# Reshaping a Minibinder Against a Vibrio Surface Protein

The starting design was a 66-residue minibinder that laid its second helix across the loops of a BspA family leucine-rich repeat surface protein from Vibrio. The target sequence may represent a single domain of that protein.

Target: MKKTIIALSLMAGIANAQQFVAVINAKYTTKEPQAPQPPVHQCVGDQLTRAELDVLIANGDDVTKACVGEIEDFSFLLTGYPQFNQDISNWDMSSAKNLSNFMTQPMAQDPDFDIDISNWDVSNVENFDMFLYVNLDYPHDLSSWDTSSATTWLDFYYKGFFQAPIEHIPPKFR

Starting design: MKVEDVLGFENLRESLNMLKAFVHYYPANGKLTAEQKDELLALVDEAKENPKLKKKIVDKIKEYTQ

Modelled complex:
Amino acid sequence: MKKTIIALSLMAGIANAQQFVAVINAKYTTKEPQAPQPPVHQCVGDQLTRAELDVLIANGDDVTKACVGEIEDFSFLLTGYPQFNQDISNWDMSSAKNLSNFMTQPMAQDPDFDIDISNWDVSNVENFDMFLYVNLDYPHDLSSWDTSSATTWLDFYYKGFFQAPIEHIPPKFR
Amino acid sequence: MKVEDVLGFENLRESLNMLKAFVHYYPANGKLTAEQKDELLALVDEAKENPKLKKKIVDKIKEYTQ
């Protein structure tokens, strides 16, 4: 939560300390009562199939709030789109089973993707093959990922050439 | 790299992953039709149990993308 302190220079206009305290308390109370919080993965529109998501990406459409919570196969999603760098950090990945080659580019060597996806729920992902293989300097720490469902992670990163700290790689895949 | 370079990979899964990357890459650049993509992905799946299909897949990718 970003704390914003608003300095009030109304001391001359406040008749007594009680009024000043009330004004300051109204500014510094953390939260008003509010409606129930919506789900963590708020998205706009209908749940997408993988094929529908492919079309949106191919068109260059804004997918930052796409409803992807029912998609299991994210393999090769960004292949062919090396300049894709939309903020997809808030995607609901809880149904994902396959992340293999998510951003692999056979002809382009360095995808632009640098979005912090460390908070993705990858607990059901089984296939992590080549996830960071072509992204040699991916800057975010993925070591907290729950990789307990992983059955394969061939070349998760390019060993010997990966330029970010090895500590950013999930311990199981090192 | 060129698609035929995949034939030099020693690891079958690595080679099949890279073949899939080519098959996904070319439609994004308008060089494969959706039908050609589906055909090639099916052949890659068969190649898991029949590795000699790798050359057939490479040859088809080269034919379709010329």
């Amino acid at each position: 939560m970003k704390k914003t302190i608003i300095a009030l220079s109304l001391m001359a206009g406040i008749a007594n300390a009680q009024q000043f305290v009330a004004v300051i308390n109204a500014k510094y109370t953390t939260k008003e009562p509010q409606a129930p919080q919506p789900p963590v993965h708020q998205c706009v529109g209908d749940q997408l199939t993988r094929a529908e998501l492919d079309v949106l990406i191919a068109n260059g459409d804004d997918v930052t709030k796409a409803c992807v919570g029912e998609i299991e196969d994210f393999s090769f999603l960004l292949t062919g789109y090396p300049q894709f760098n939309q903020d997809i950090s808030n995607w609901d990945m809880s149904s994902a089973k396959n992340l293999s080659n998510f951003m692999t580019q056979p002809m382009a060597q360095d995808p632009d993707f640098d979005i912090d996806i460390s908070n993705w729920d990858v607990s059901n992902v089984e296939n992590f093959d080549m996830f960071l293989y072509v992204n040699l300097d991916y800057p975010h720490d993925l070591s907290s990922w729950d990789t307990s469902s992983a059955t394969t992670w061939l070349d998760f990163y390019y060993k010997g050439f990966f330029q970010a700290p090895i500590e950013h790689i999930p311990p199981k895949f090192r | 790299m060129k698609v035929e370079d995949v034939l030099g990979f020693e690891n079958l899964r690595e080679s099949l992953n890279m073949l899939k990357a080519f098959v996904h890459y070319y439609p994004a650049n308008g060089k494969l039709t959706a039908e050609q993509k589906d055909e090639l992905l099916a052949l890659v799946d068969e190649a898991k149990e029949n590795p000699k299909l790798k050359k057939k897949i490479v040859d088809k990718i080269k034919e379709y993308t010329q």

One end of the helix made mostly polar contacts. The binder's Arg13 formed a salt bridge with target Asp129, binder Asn17 hydrogen-bonded to target Asn101 and Asp129, and binder Glu14 lay near the like charge of target Asp155. Farther along, the binder's Met18, Ala21, Phe22, Tyr25 and Tyr26 gathered around target Pro106 and Met107. Binder Lys20, Ala21 and His24 met target Phe76, and binder Ala28 rested against target Gly80 and Tyr81.

All structures and binding effects described here were predicted by computation, and none is an experimental finding. Each candidate was made from the best design so far, called the parent.

## 1. Tryptophan in place of Asn11

In a binder loop, Asn11 only grazed target Leu154. Tryptophan in its place was predicted to hurt binding severely. The candidate could not be placed reliably on the target. The large indole may have been hard to accommodate, although so faint an original contact does not explain the loss.

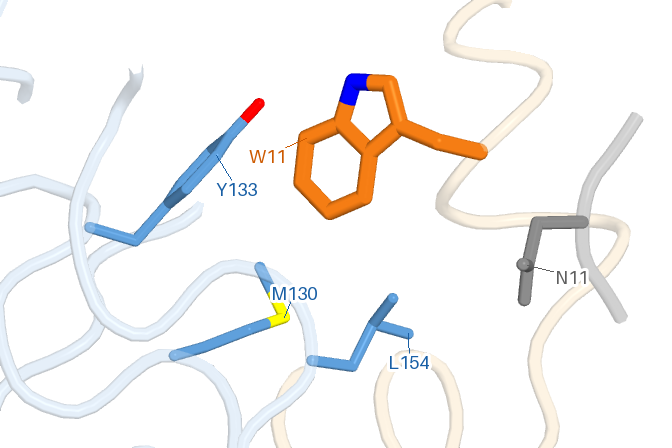
Tryptophan (orange) in place of Asn11 (gray), laid onto the parent's pose, with target Met130, Tyr133 and Leu154 in blue. Each close-up shows one of several predicted models, with close polar atoms joined by dashes; some don't hold up in repeat predictions, and the text doesn't count them.

## 2. Proline in place of Arg13

Besides its salt bridge to target Asp129, binder Arg13 hydrogen-bonded to target Thr152 and lay against Leu154. Swapped into the parent, proline greatly impaired modelled binding. No dependable pose emerged. Proline has no charge and no backbone amide hydrogen, so it probably both removed the salt bridge and disturbed the helix.

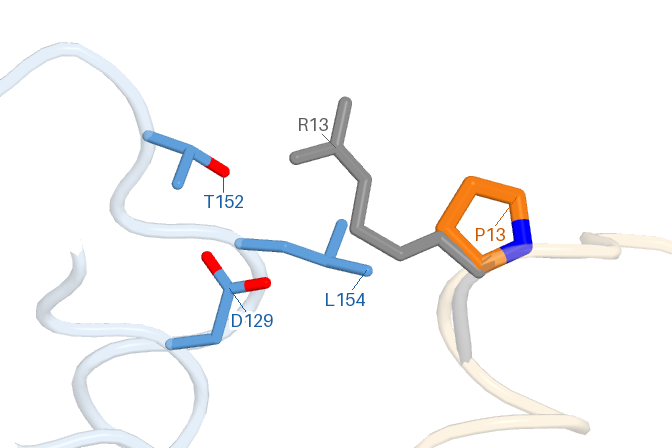
Proline in place of Arg13, with target Asp129, Thr152 and Leu154.

## 3. Proline in place of Glu14, serine in place of Ala28

Binder Glu14 sat near target Asp155, while binder Ala28 touched target Gly80 and Tyr81. With proline and serine at these respective positions, the binder's expected affinity fell sharply. Its placement became uncertain. Distortion of the helix by proline may have outweighed any relief of charge repulsion, but serine's share could not be separated.

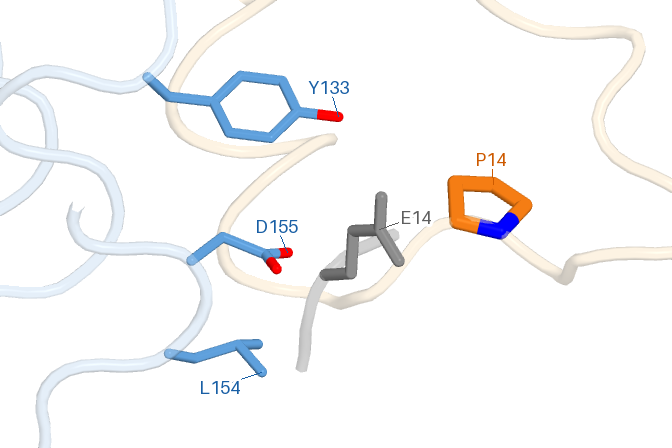
Proline in place of Glu14, laid onto the parent's pose, with target Tyr133, Leu154 and Asp155.

## 4. Leucine in place of Ala21, histidine in place of Tyr25

Binder Ala21 nestled against target Phe76 and Pro106, and binder Tyr25 covered target Gly80, Pro106 and Met107. When both replacements were introduced, computed binding was greatly weakened. No convincing complex was found. Leucine may have crowded one site while the smaller, more polar histidine covered the other less well.

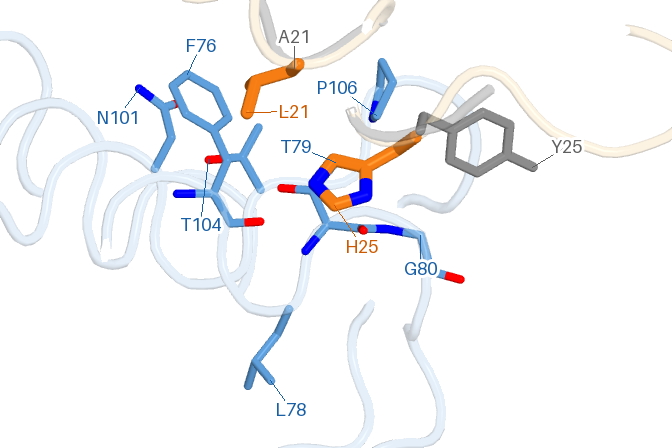
Leucine in place of Ala21 and histidine in place of Tyr25, laid onto the parent's pose, with target Phe76, Gly80 and Pro106.

## 5. Isoleucine in place of Phe22

The binder's Phe22 leaned on target Pro106 and Met107. With isoleucine introduced, the predicted verdict was severe impairment. The new contacts could not be established. Isoleucine is also hydrophobic, which suggests that the reach and flat face of the ring mattered against the target's proline and methionine.

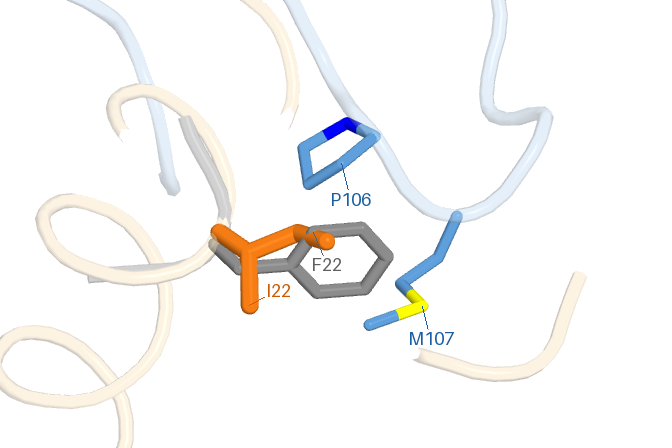
Isoleucine in place of Phe22, with target Pro106 and Met107.

## 6. Leucine in place of Ala21

This candidate changed only binder Ala21, beside target Phe76 and Pro106. Leucine appeared to hurt predicted binding. It kept both neighbours and reached target Thr104, but binder Arg13 lost its salt bridge and hydrogen bond, and binder Glu14 no longer lay near target Asp155. The extra bulk probably shifted the helix, gaining a local contact at the expense of polar bonds two turns away.

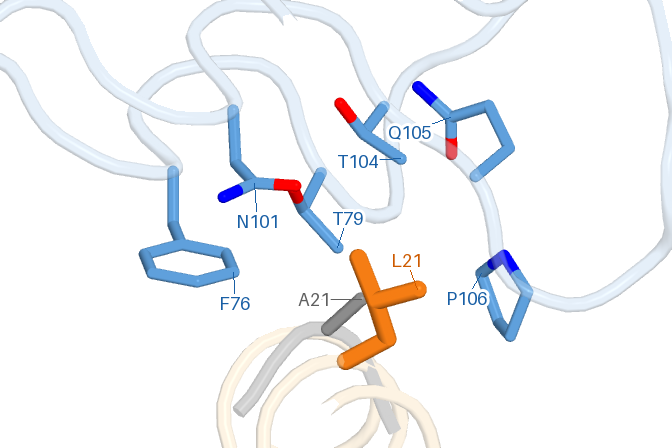
Leucine in place of Ala21, with target Phe76, Thr104 and Pro106.

## 7. Lysine in place of Arg13

The parent was still the starting design, whose Arg13 engaged target Asp129, Thr152 and Leu154. Swapped in here, lysine boosted modelled binding, and the candidate became the parent. Lys13 retained the salt bridge, the hydrogen bond and the packing, so the contacts alone do not explain the gain. Its compact charged tip may have fitted better than arginine's broad guanidinium group.

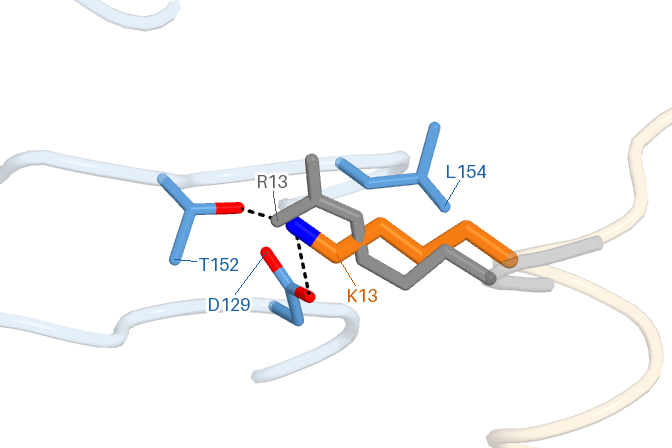
Lysine in place of Arg13, with target Asp129, Thr152 and Leu154.

## 8. Leucine in place of Asn17

In the new parent, Asn17 hydrogen-bonded to target Asn101 and touched Met130. Once the binder carried leucine here, its expected affinity rose, and the replacement was kept alongside Lys13. Leu17 gave up the hydrogen bond and settled against target Asp129 and Met130. Nonpolar contact with methionine, together with leucine's strong preference for helices, probably repaid the lost bond.

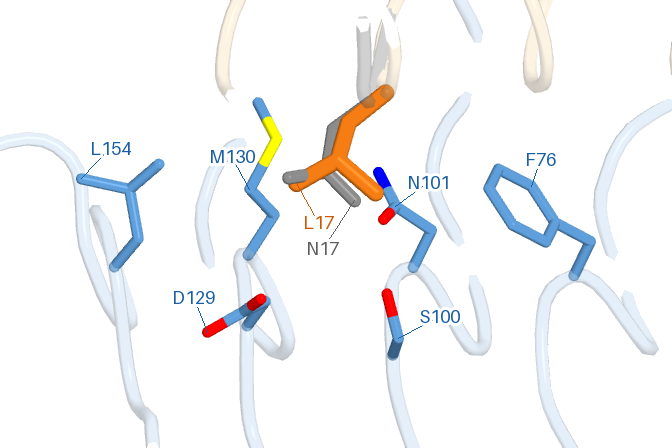
Leucine in place of Asn17, with target Asn101, Asp129 and Met130.

## 9. Arginine in place of Met1, histidine in place of Lys20

The parent's Met1, in a loop, now shared a backbone-to-backbone hydrogen bond with target Pro106, and its Lys20 lay against target Phe76. When the two replacements were introduced, predicted binding was much weakened. No trustworthy pose remained. Histidine may have been a poor substitute for lysine's flexible chain against the ring, but the added charge at position 1 could also have been responsible.

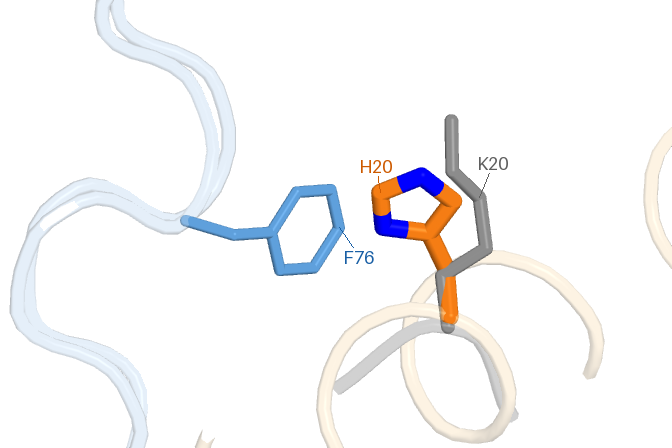
Histidine in place of Lys20, laid onto the parent's pose, with target Phe76.

## 10. Arginine in place of Lys13

Binder Lys13 bonded to target Asp129 and Thr152 and rested on Leu154. With arginine restored, the computed verdict was impairment. The salt bridge survived, but arginine touched Thr152 without a hydrogen bond, and binder Met1 lost its backbone bond. As in candidate 7, side-chain shape seemed to matter even with the charge unchanged.

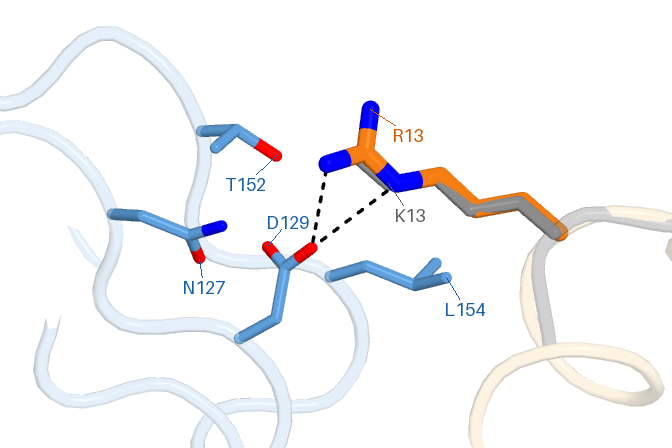
Arginine in place of Lys13, with target Asp129, Thr152 and Leu154.

## 11. Leucine in place of Ala21, alongside Lys13 and Leu17

The parent's Ala21 still faced target Phe76 and Pro106. In this setting, leucine was predicted to hurt binding badly. Unlike candidate 6, this one had no reliable placement. The repeated loss suggested that the helix approached the target too closely here to admit leucine comfortably.

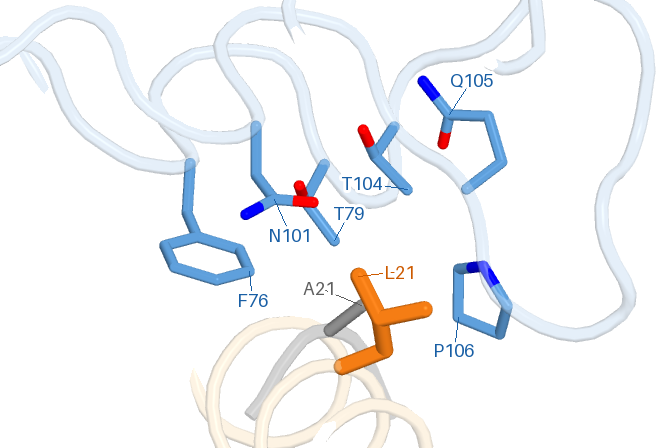
Leucine in place of Ala21, with target Phe76, Thr79, Thr104 and Pro106.

## 12. Aspartate in place of Leu17, valine in place of Phe22

Binder Leu17 contacted target Asp129 and Met130, and binder Phe22 contacted target Pro106 and Met107. Swapped in together, aspartate and valine strongly impaired modelled binding. The bound arrangement was left unresolved. Aspartate would have brought a negative charge beside target Asp129, and valine lacked the ring's reach, so either or both could have caused the loss.

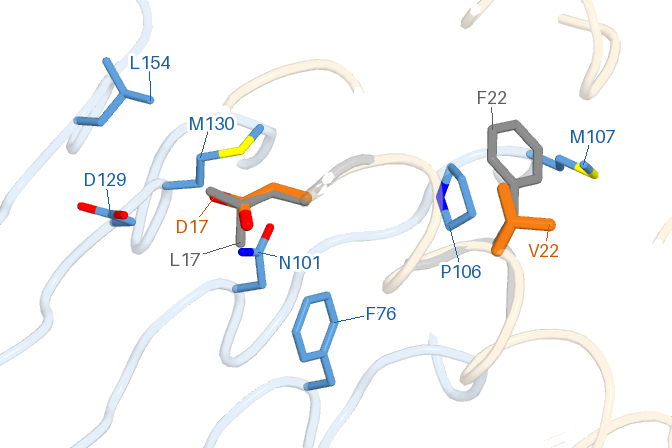
Aspartate in place of Leu17 and valine in place of Phe22, with target Pro106, Met107, Asp129 and Met130.

## 13. Leucine in place of both Lys13 and Ala28

Binder Lys13 held target Asp129, Thr152 and Leu154, while binder Ala28 met target Gly80 and Tyr81. With both leucines, the binder's expected affinity fell. Leu28 kept alanine's partners, but Leu13 merely brushed target Leu154, and binder Met1 lost its backbone bond. The missing salt bridge and hydrogen bond at position 13 offered the likeliest explanation, though neither replacement was tested alone.

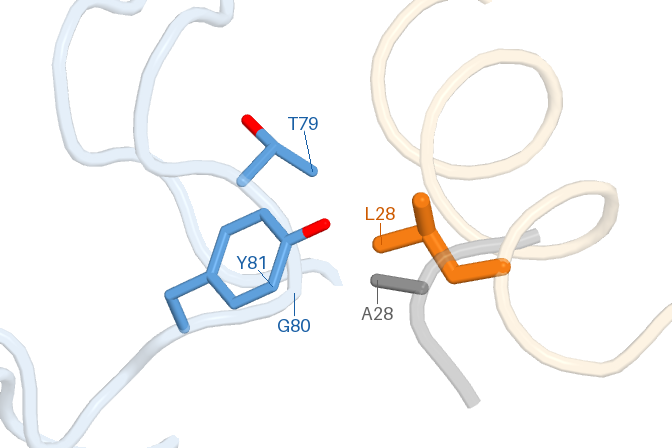
Leucine in place of Ala28, with target Thr79, Gly80 and Tyr81.

## 14. Valine in place of Leu17

The parent's Leu17 lay against target Asp129 and Met130. When valine was introduced, computed binding was greatly weakened. No well-defined pose was obtained. Hydrophobicity alone was apparently insufficient: valine is shorter and branches next to the backbone, so it may have fallen short of target Met130 while also suiting the helix less well.

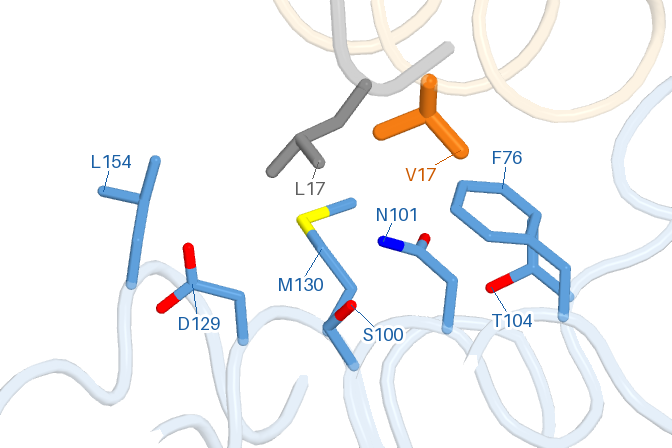
Valine in place of Leu17, with target Asn101, Asp129 and Met130.

## 15. Alanine in place of Tyr25, methionine in place of Ala28

Binder Tyr25 spanned target Gly80, Pro106 and Met107, and binder Ala28 adjoined target Gly80 and Tyr81. With both replacements introduced, the predicted verdict was essentially no change, and the parent was retained. Ala25 touched only target Pro106, and Met28 only target Gly80. Either the tyrosine contributed less than its contacts implied, or methionine compensated in a way the contacts did not reveal.

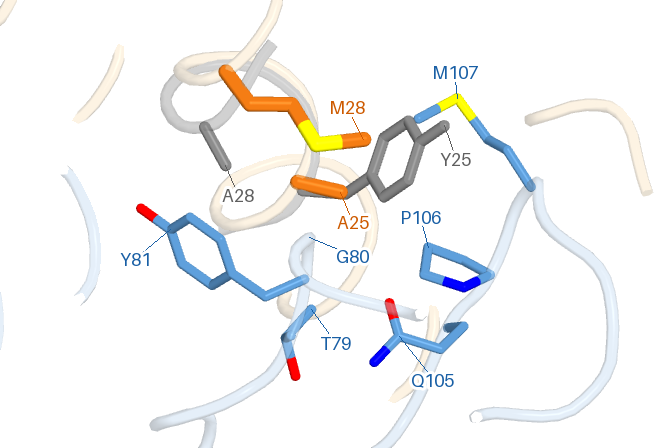
Alanine in place of Tyr25 and methionine in place of Ala28, with target Gly80, Tyr81, Pro106 and Met107.

## 16. Phenylalanine in place of Tyr26, histidine in place of Pro27

In this parent, Tyr26 only skimmed target Met107, and Pro27 had no lasting contact with the target. The pair of replacements appeared to help predicted binding, and both were kept. Phe26 touched Met107 just as lightly, His27 found no consistent partner, and binder Met1 lost its backbone bond, so the contacts at these positions do not account for the gain. Removing a proline may have steadied the helix, but neither replacement can be credited alone.

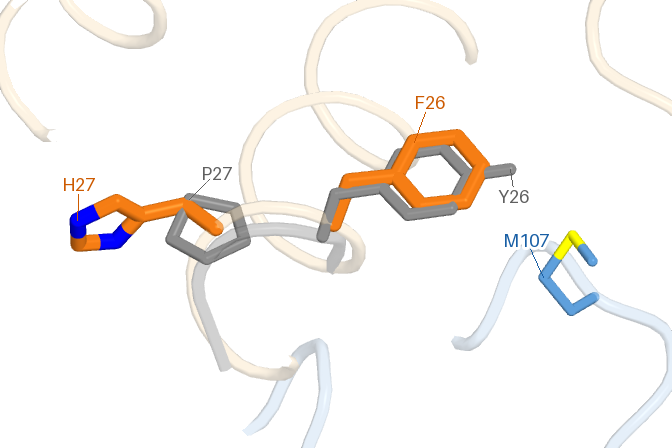
Phenylalanine in place of Tyr26 and histidine in place of Pro27, with target Met107.

## The final design and what the target favored

Candidate 16, carrying Lys13, Leu17, Phe26 and His27, was the best design overall. Its interface was modelled with confidence, and its predicted binding was far better than that of the starting design.

Final design: MKVEDVLGFENLKESLLMLKAFVHYFHANGKLTAEQKDELLALVDEAKENPKLKKKIVDKIKEYTQ

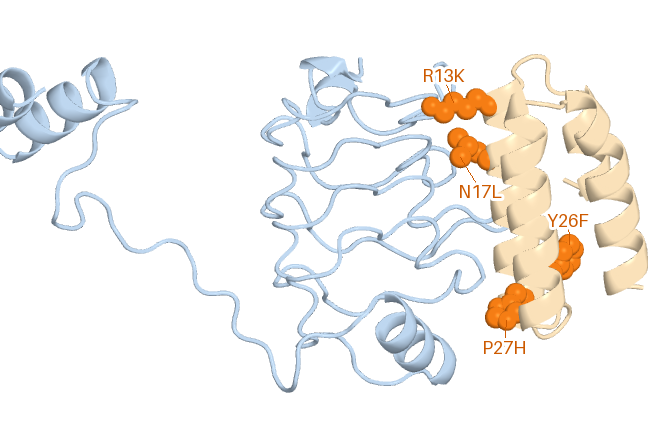
The whole final complex, with the target pale blue, the binder pale orange and the side chains that differ from the start as orange spheres.

The predictions favored an interface carried by binder positions 13, 17, 21 and 22 of the second helix. Position 13 did best with a positive charge for target Asp129, and with lysine over arginine. Position 17 favored leucine against target Met130, position 21 a small alanine against target Phe76 and Pro106, and position 22 an aromatic ring against target Pro106 and Met107. Phenylalanine and histidine were favored together at binder positions 26 and 27, while positions 25 and 28 tolerated one joint change.

The predictions weighed against proline at binder position 13, leucine's bulk at 21, tryptophan at 11, and the beta-branched valine at 17 and isoleucine at 22. Proline at 14, aspartate at 17 and histidine at 20 also looked worth avoiding, although each was seen only alongside a second replacement.